The target is a PepSY-like domain-containing protein from Winogradskyella.

Target sequence: MKKLAILAMTILAINFTSCSDDDDAVSMSEVPNEVTLAFETQFPEATDVDYETFNDQYEVDFDLNNVDYEALYDMDGTLVKYKYDILDTDVPQEILTAIINEYDDRPIDDAEILVIDGTNYYQIELDNIPTDDQILFNTDGTVNTTIAYWDS

Starting minibinder: SLESMSAAARAKYFRIQAKNLPRDENGNLLPGLEELASEFLRLRRKYKRKARKEAAASSSSSQ

Modelled complex:
Amino acid sequence: MKKLAILAMTILAINFTSCSDDDDAVSMSEVPNEVTLAFETQFPEATDVDYETFNDQYEVDFDLNNVDYEALYDMDGTLVKYKYDILDTDVPQEILTAIINEYDDRPIDDAEILVIDGTNYYQIELDNIPTDDQILFNTDGTVNTTIAYWDS
Amino acid sequence: SLESMSAAARAKYFRIQAKNLPRDENGNLLPGLEELASEFLRLRRKYKRKARKEAAASSSSSQ
Repeated sequence: MKKLAILAMTILAINFTSCSDDDDAVSMSEVPNEVTLAFETQFPEATDVDYETFNDQYEVDFDLNNVDYEALYDMDGTLVKYKYDILDTDVPQEILTAIINEYDDRPIDDAEILVIDGTNYYQIELDNIPTDDQILFNTDGTVNTTIAYWDS
Repeated sequence: SLESMSAAARAKYFRIQAKNLPRDENGNLLPGLEELASEFLRLRRKYKRKARKEAAASSSSSQ
């Protein structure tokens, strides 16, 4: 298992070195100082930081303590929302119970916490064909229907 | 094989590899795996960006 993963990584690293698309990140001179200052203040230990812009908002992908994060900022530096990967074992029991009772205990393919104004929501991908079902849960196990699933 | 996968599939693959690295009972990575986890996440971010580029190009060419 580990030897196969290391070999696959070596092959991918070879492909990686020939990629010319690595420079489509937004130039730092094009990111408003309000955004970079807010980001660096709110996530000072972030590494491997990439900014992208879309419709006057800035998506920031980064690593924090070996966890995959993404944050969204308005151009004035307001943190709109952020999300990060979690383990299935970090999913609250109320949500696991809801998956058992209402979704036939389908396997969780991905789990993330979405944070908006300090409130946690759970973005769950349940295994399905042809594509996973994306469900946003409140912490109490009910489905949230007013906030859009952030598929990034 | 990895070489035949789309950018989106590669991004998911590396997220899964990072997530499945062995951990202790507290959920922390076993010692010595931190650089491997970091490299998997870096590759995930690379292919996530590439997938976004491909999706944008596809929608603009679809008329």

All structures and binding effects here come from evaluating computer-generated interfaces, and none is measured.

## Trial 1: E34L+R49F

Binder Glu34 makes a backbone hydrogen bond to target Asn66, while Arg49 lies against target Asp24 and forms salt bridges with Asp50 and Glu52. The sequence containing E34L+R49F is predicted to bind more loosely. No reliable pose emerges, but phenylalanine plausibly suits that acidic patch poorly. The starting design remains the parent sequence.

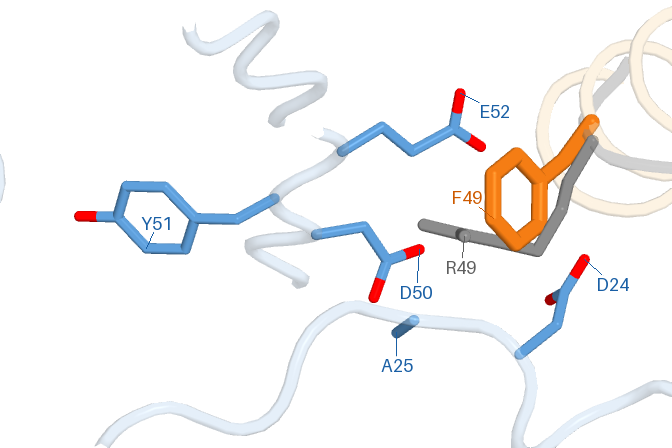
R49F overlaid on the earlier pose, with the old side chain gray, the new one orange, and target residues including Asp24, Asp50 and Glu52 blue. Dashes in these pictures mark polar contacts in a single prediction; a bond that most other predictions lack is treated as absent in the text.

## Trial 2: Y13R

Tyr13, in the binder's first helix, has no stable target contact. Y13R earns a flag for a predicted affinity gain and enters the parent sequence. Arg13 finds no lasting partner either, but the pose shifts. Binder Arg15 now leans on target Asp85 instead of Asp110, binder Arg45 hydrogen-bonds to the target's Asp48 backbone, and binder Arg49 loses its bridge to Glu52. Extra positive charge may help against so acidic a target.

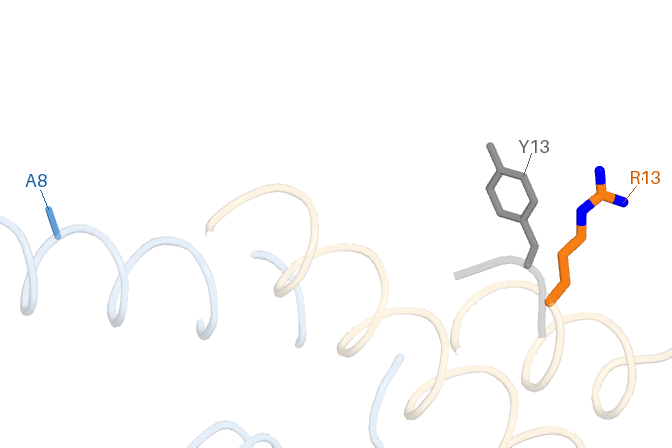
Y13R with target Ala8.

## Trial 3: R15H+A37S

Binder Arg15 bridges target Asp85 and Asp110, and Ala37, in the binder's second helix, rests against target Asn66. With R15H+A37S, predicted binding ranks far below that of the parent sequence. The new contacts are uncertain. Histidine is shorter and mostly neutral, so lost salt bridges are a reasonable guess, though Ser37 may contribute.

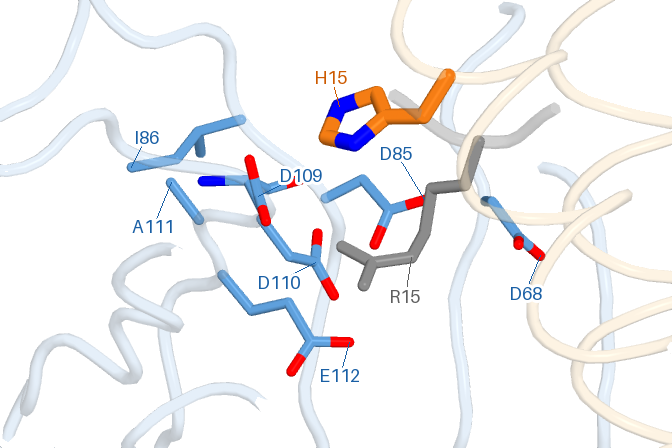
R15H with target Asp85, Asp109, Asp110 and their neighbours.

## Trial 4: E35K+K48R

Binder Glu35 has no regular partner, whereas Lys48 pairs with target Asp61 and Glu70 and touches Ser152. Once E35K+K48R is made, the binder is expected to grip more loosely than the parent sequence. It cannot be placed reliably, so the cause is unclear, but adding positive charge is evidently not enough.

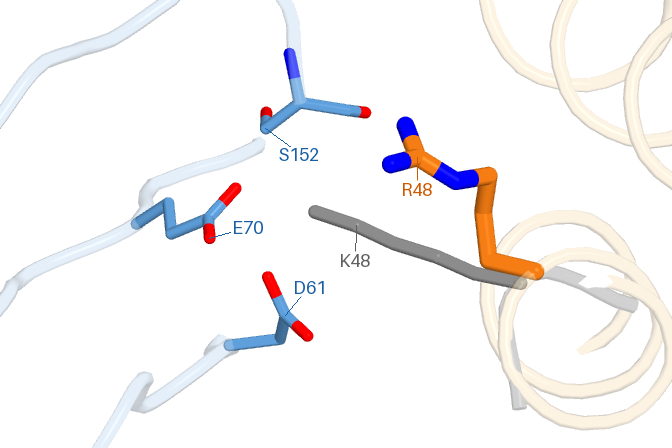
K48R overlaid on the earlier pose, with target Asp61, Glu70 and Ser152.

## Trial 5: R15A+R44K

Both binder arginines form salt bridges, Arg15 with target Asp85 and Asp110, and Arg44 with target Asp68. Introducing R15A+R44K is predicted to lower binding sharply. There is no dependable pose. Lysine keeps its charge while alanine removes it, which makes position 15 the likelier culprit.

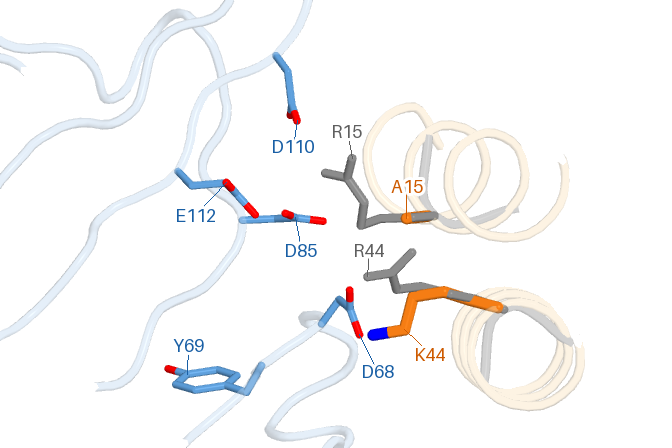
R15A+R44K overlaid on the earlier pose, near target Asp68, Asp85 and Asp110.

## Trial 6: K12Y+K19V+E34Q

Binder Lys12 pairs with target Glu125. Binder Lys19 bridges target Asp110, touches Leu87 and hydrogen-bonds to the Ile86 backbone, while binder Glu34 has its backbone bond to Asn66. The sequence containing K12Y+K19V+E34Q binds much more loosely in the prediction. Its placement is unresolved, but removing two lysines from acidic partners is probably costly.

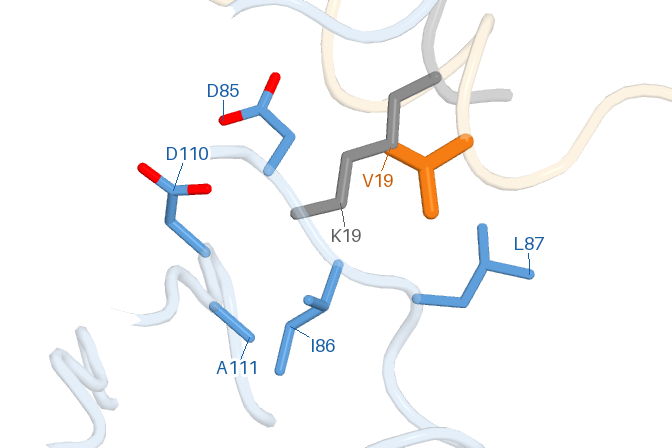
K19V overlaid on the earlier pose, near target Ile86, Leu87 and Asp110.

## Trial 7: R23L+L41Y

Arg23, in the binder's loop, touches target Leu87, and binder Leu41 sits against target Asp63, Asn66, Val67 and Asp68. The flag on R23L+L41Y is a large predicted affinity loss. Without a trustworthy pose, the lost loop charge and a poorly accommodated tyrosine are both candidates.

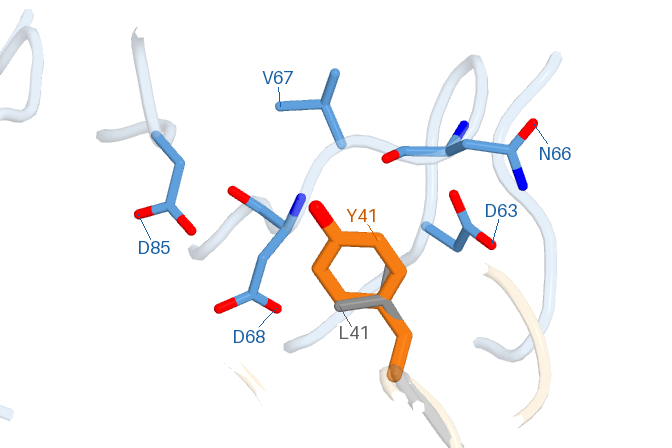
L41Y overlaid on the earlier pose, near target Asp63, Asn66, Val67 and Asp68.

## Trial 8: E34R+R49E

These swaps reverse two binder charges: Glu34, backbone-bonded to target Asn66, and Arg49, which bridges target Asp50 and touches Asp24 and Ala25. With E34R+R49E, the binder is computed to rank well below the parent sequence. No clear geometry results, but Glu49 would probably be repelled by the surrounding carboxylates.

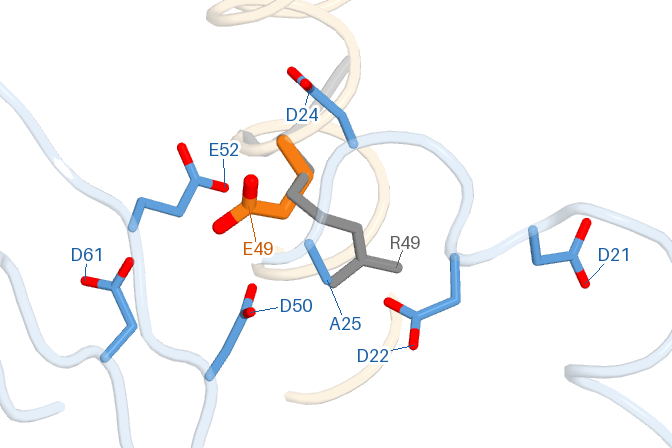
R49E overlaid on the earlier pose, near target Asp24, Asp50 and Glu52.

## Trial 9: R15Y+E35I

Binder Arg15 holds target Asp85 and Asp110, and binder Glu35 has no consistent contact. Once R15Y+E35I is made, the modelled grip is looser than that of the parent sequence. In a different pose, Tyr15 hydrogen-bonds to target Ile86 and Asp88 and lies against Leu87, Ile108 and Asp109, while binder Ile35 stays unengaged. These contacts apparently do not make up for the salt bridges.

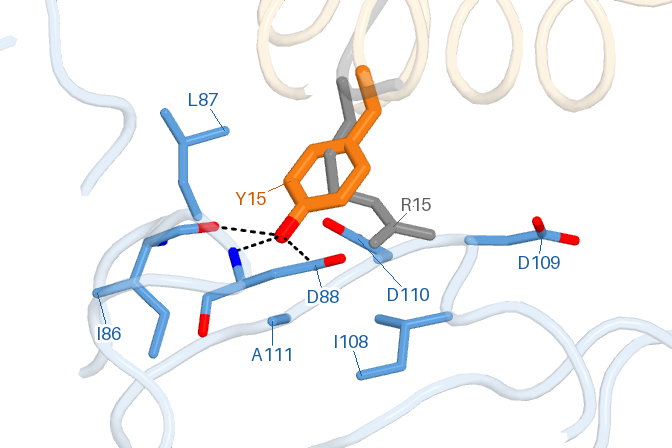
R15Y with the old binder overlaid on the new pose, near target Ile86, Leu87 and Asp88.

## Trial 10: K19R+K48R+Q63S

Binder Lys19 contacts target Ile86, Leu87 and Asp110, binder Lys48 bridges target Asp61 and Glu70, and the binder's terminal Gln63 is free. Introducing K19R+K48R+Q63S is expected to weaken binding greatly. The pose is undetermined. Since charge is unchanged, arginine's bulkier end may fit poorly at one or both lysine sites.

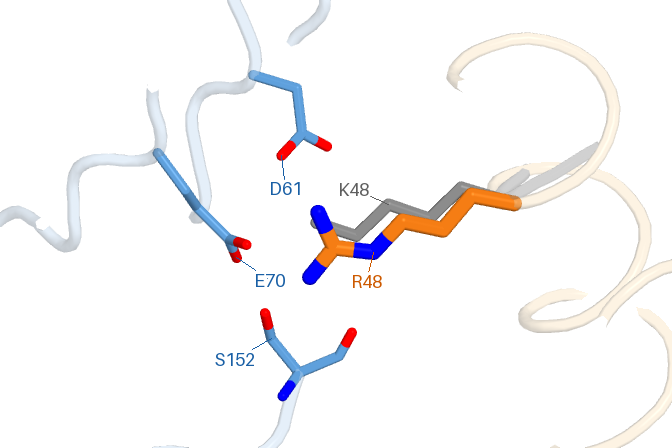
K48R superimposed on the earlier pose, beside target Asp61, Glu70 and Ser152.

## Trial 11: L41F+L43R+K53R

Along the binder's second helix, Leu41 covers target Asp63, Asn66, Val67 and Asp68, Leu43 has no fixed partner, and Lys53 bridges target Asp23 and touches Asp24. The sequence containing L41F+L43R+K53R is predicted to bind more tightly and becomes the parent sequence.

Phe41 covers the same patch, Arg43 hydrogen-bonds to target Thr17, and Arg53 bridges target Asp24. The pose shifts, adding bridges from binder Arg42 and Arg44 to target Asp48 and Glu112, respectively. Target Asn66 loses its bond to binder Glu34 and its contact with Ala37. Fuller packing and added charge could both help, but no swap is tested alone.

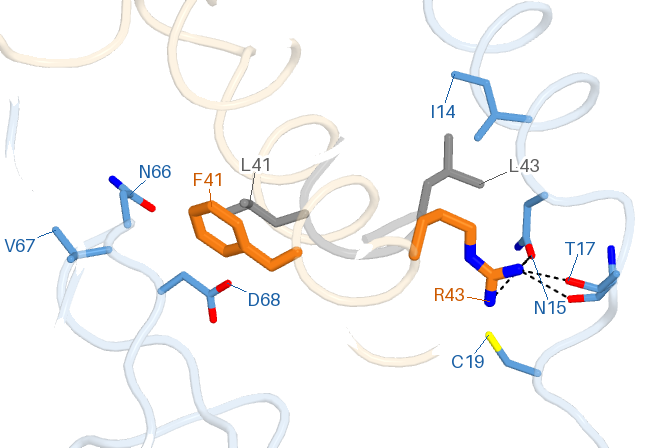
L41F+L43R near target Thr17, Cys19, Asn66, Val67 and Asp68.

## Trial 12: R23V+R49T+R52H

Binder Arg23 touches target Leu87, and Arg49 now bridges target Asp22, Asp24, Glu52 and Asp61. Binder Arg52 meets target Phe54 and pairs with Glu59. R23V+R49T+R52H is flagged for a steep drop in predicted affinity. No convincing pose is found, and the lost charge pairs are a likely cause.

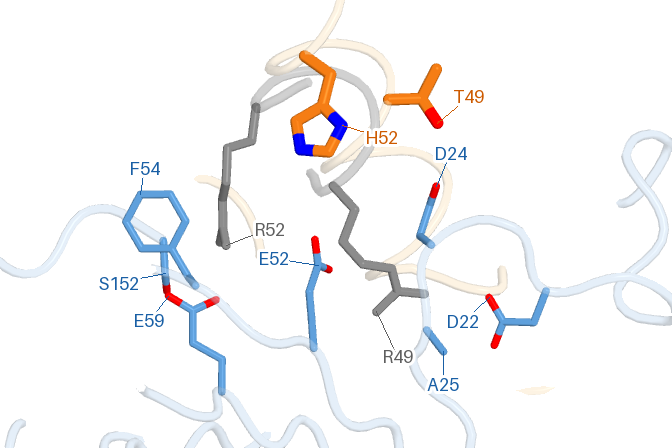
R49T+R52H overlaid on the earlier pose, near target Asp24, Glu52, Phe54 and Glu59.

## Trial 13: L36F+E39L

Binder Leu36 rests on target Ile11, and binder Glu39 only grazes target Asn15. With L36F+E39L, expected binding falls far below that of the parent sequence. Phe36 moves onto target Leu12, and Leu39 makes no lasting contact. The shifted pose separates binder Arg23 from target Leu87 and breaks binder Arg49's bridge to Asp22, so the swaps may disturb distant parts of the interface.

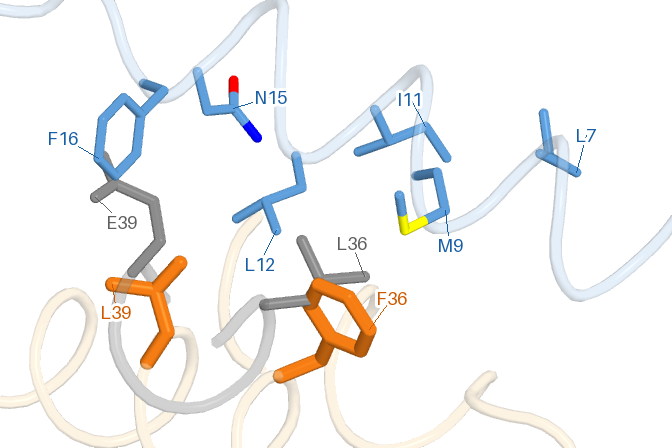
L36F+E39L near target Ile11, Leu12, Asn15 and Phe16.

## Trial 14: K12M+R53D

Binder Lys12 and Arg53 pair with target Asp132 and Asp24, respectively. Once K12M+R53D is made, the binder is predicted to hold far more loosely than the parent sequence. Met12 settles against target Asp109, and Asp53 has no stable partner. Losing a salt bridge on each helix probably explains the drop.

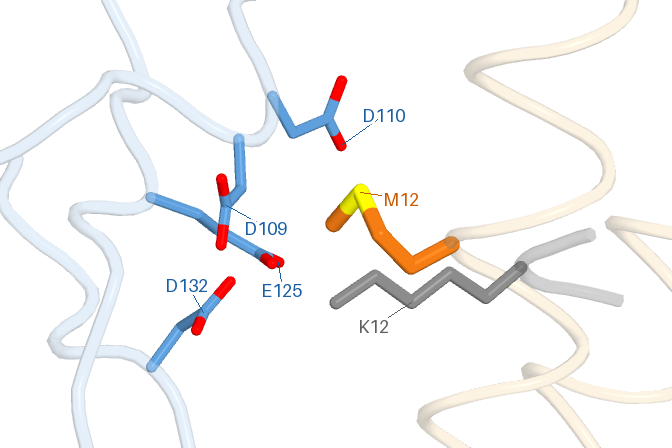
K12M with target Asp109, Asp110, Glu125 and Asp132.

## Trial 15: A11K+R44K

Binder Ala11 makes no persistent contact, while Arg44 bridges target Asp68 and Glu112. Introducing A11K+R44K raises computed binding, and both swaps join the parent sequence. Lys11 hydrogen-bonds to the target's Ser152 backbone, a bond that binder Lys48 gives up. Lys44 bridges target Asp68 and Asp85, and binder Arg49 loses its bridge to Asp22. The longer reach at position 11 may help, and the result suggests that R15A drove the loss in trial 5.

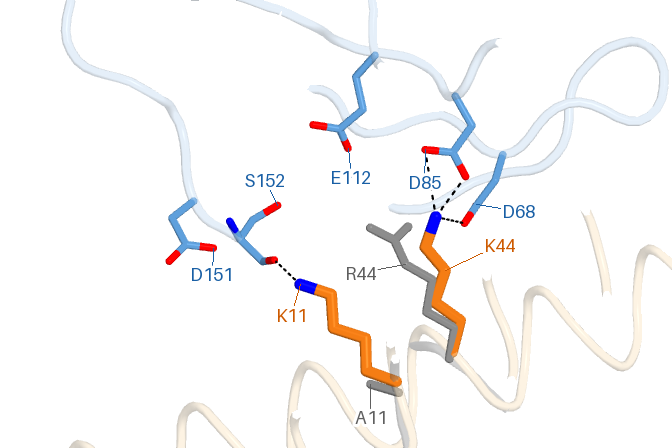
A11K+R44K near target Asp68, Asp85, Glu112 and Ser152.

## Trial 16: I16H+S58A

Neither Ile16 nor Ser58 of the binder consistently touches the target. The sequence containing I16H+S58A is modelled as binding more tightly and becomes the parent sequence. His16 hydrogen-bonds to both the backbone and side chain of target Asp109, which also gains a bridge from binder Arg15. Ala58 remains unengaged, so histidine is the more plausible contributor, though that is unproven.

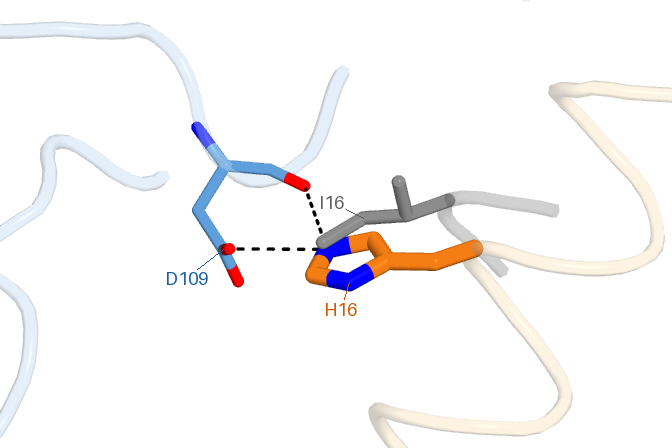
I16H with target Asp109.

## Trial 17: R43E+K44R

Binder Arg43 lies against target Cys19, and Lys44 bridges target Asp68 and Asp85. The flag on R43E+K44R is a predicted affinity loss. Glu43 disengages, and Arg44 keeps only the Asp68 bridge. As the pose shifts, binder Arg15 trades bridges with target Asp109 and Glu125 for one with Glu112, while binder Lys11 and Lys12 pick up target Asp151 and Glu125. These gains apparently fail to offset the lost pairs and the added negative charge.

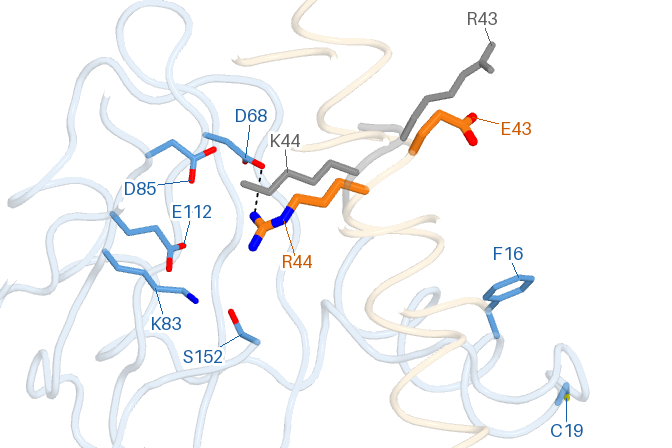
R43E+K44R near target Cys19, Asp68 and Asp85.

## What the predictions favor

The best design comes from trial 16 and carries A11K+Y13R+I16H+L41F+L43R+R44K+K53R+S58A. It is predicted to bind far better than the start, with a confidently modelled interface.

Final sequence: SLESMSAAARKKRFRHQAKNLPRDENGNLLPGLEELASEFFRRKRKYKRKARREAAAASSSSQ

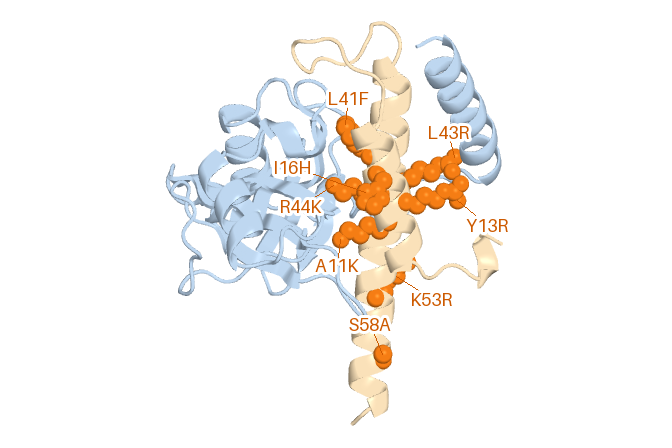
The final complex, with the target pale blue, the binder pale orange, and side chains changed from the start as orange spheres.

The predictions favor long, positive side chains placed against the target's acidic patches. On the binder's first helix, Arg15 reaches target Asp109, Asp110 and Glu125, and every variant replacing it fares worse. Binder Lys12 and Lys19 add salt bridges, while Lys11 and His16 supply hydrogen bonds.

On the second helix, the favored arrangement is Phe41 over target Asp63 and Asn66 to Asp68, followed by the binder's basic Arg42, Lys44, Arg45, Lys48, Arg49 and Arg52, all paired with carboxylates.

The cautions come from combined swaps, so individual blame is tentative. The predictions disfavor removing positive charge at binder positions 12, 15, 19, 23, 49 and 52, placing acids at 43, 49 or 53, and combining Phe36 with Leu39. Shape seems to matter as well as charge, since both variants with arginine at position 48 lose predicted binding, leaving lysine the favored choice there.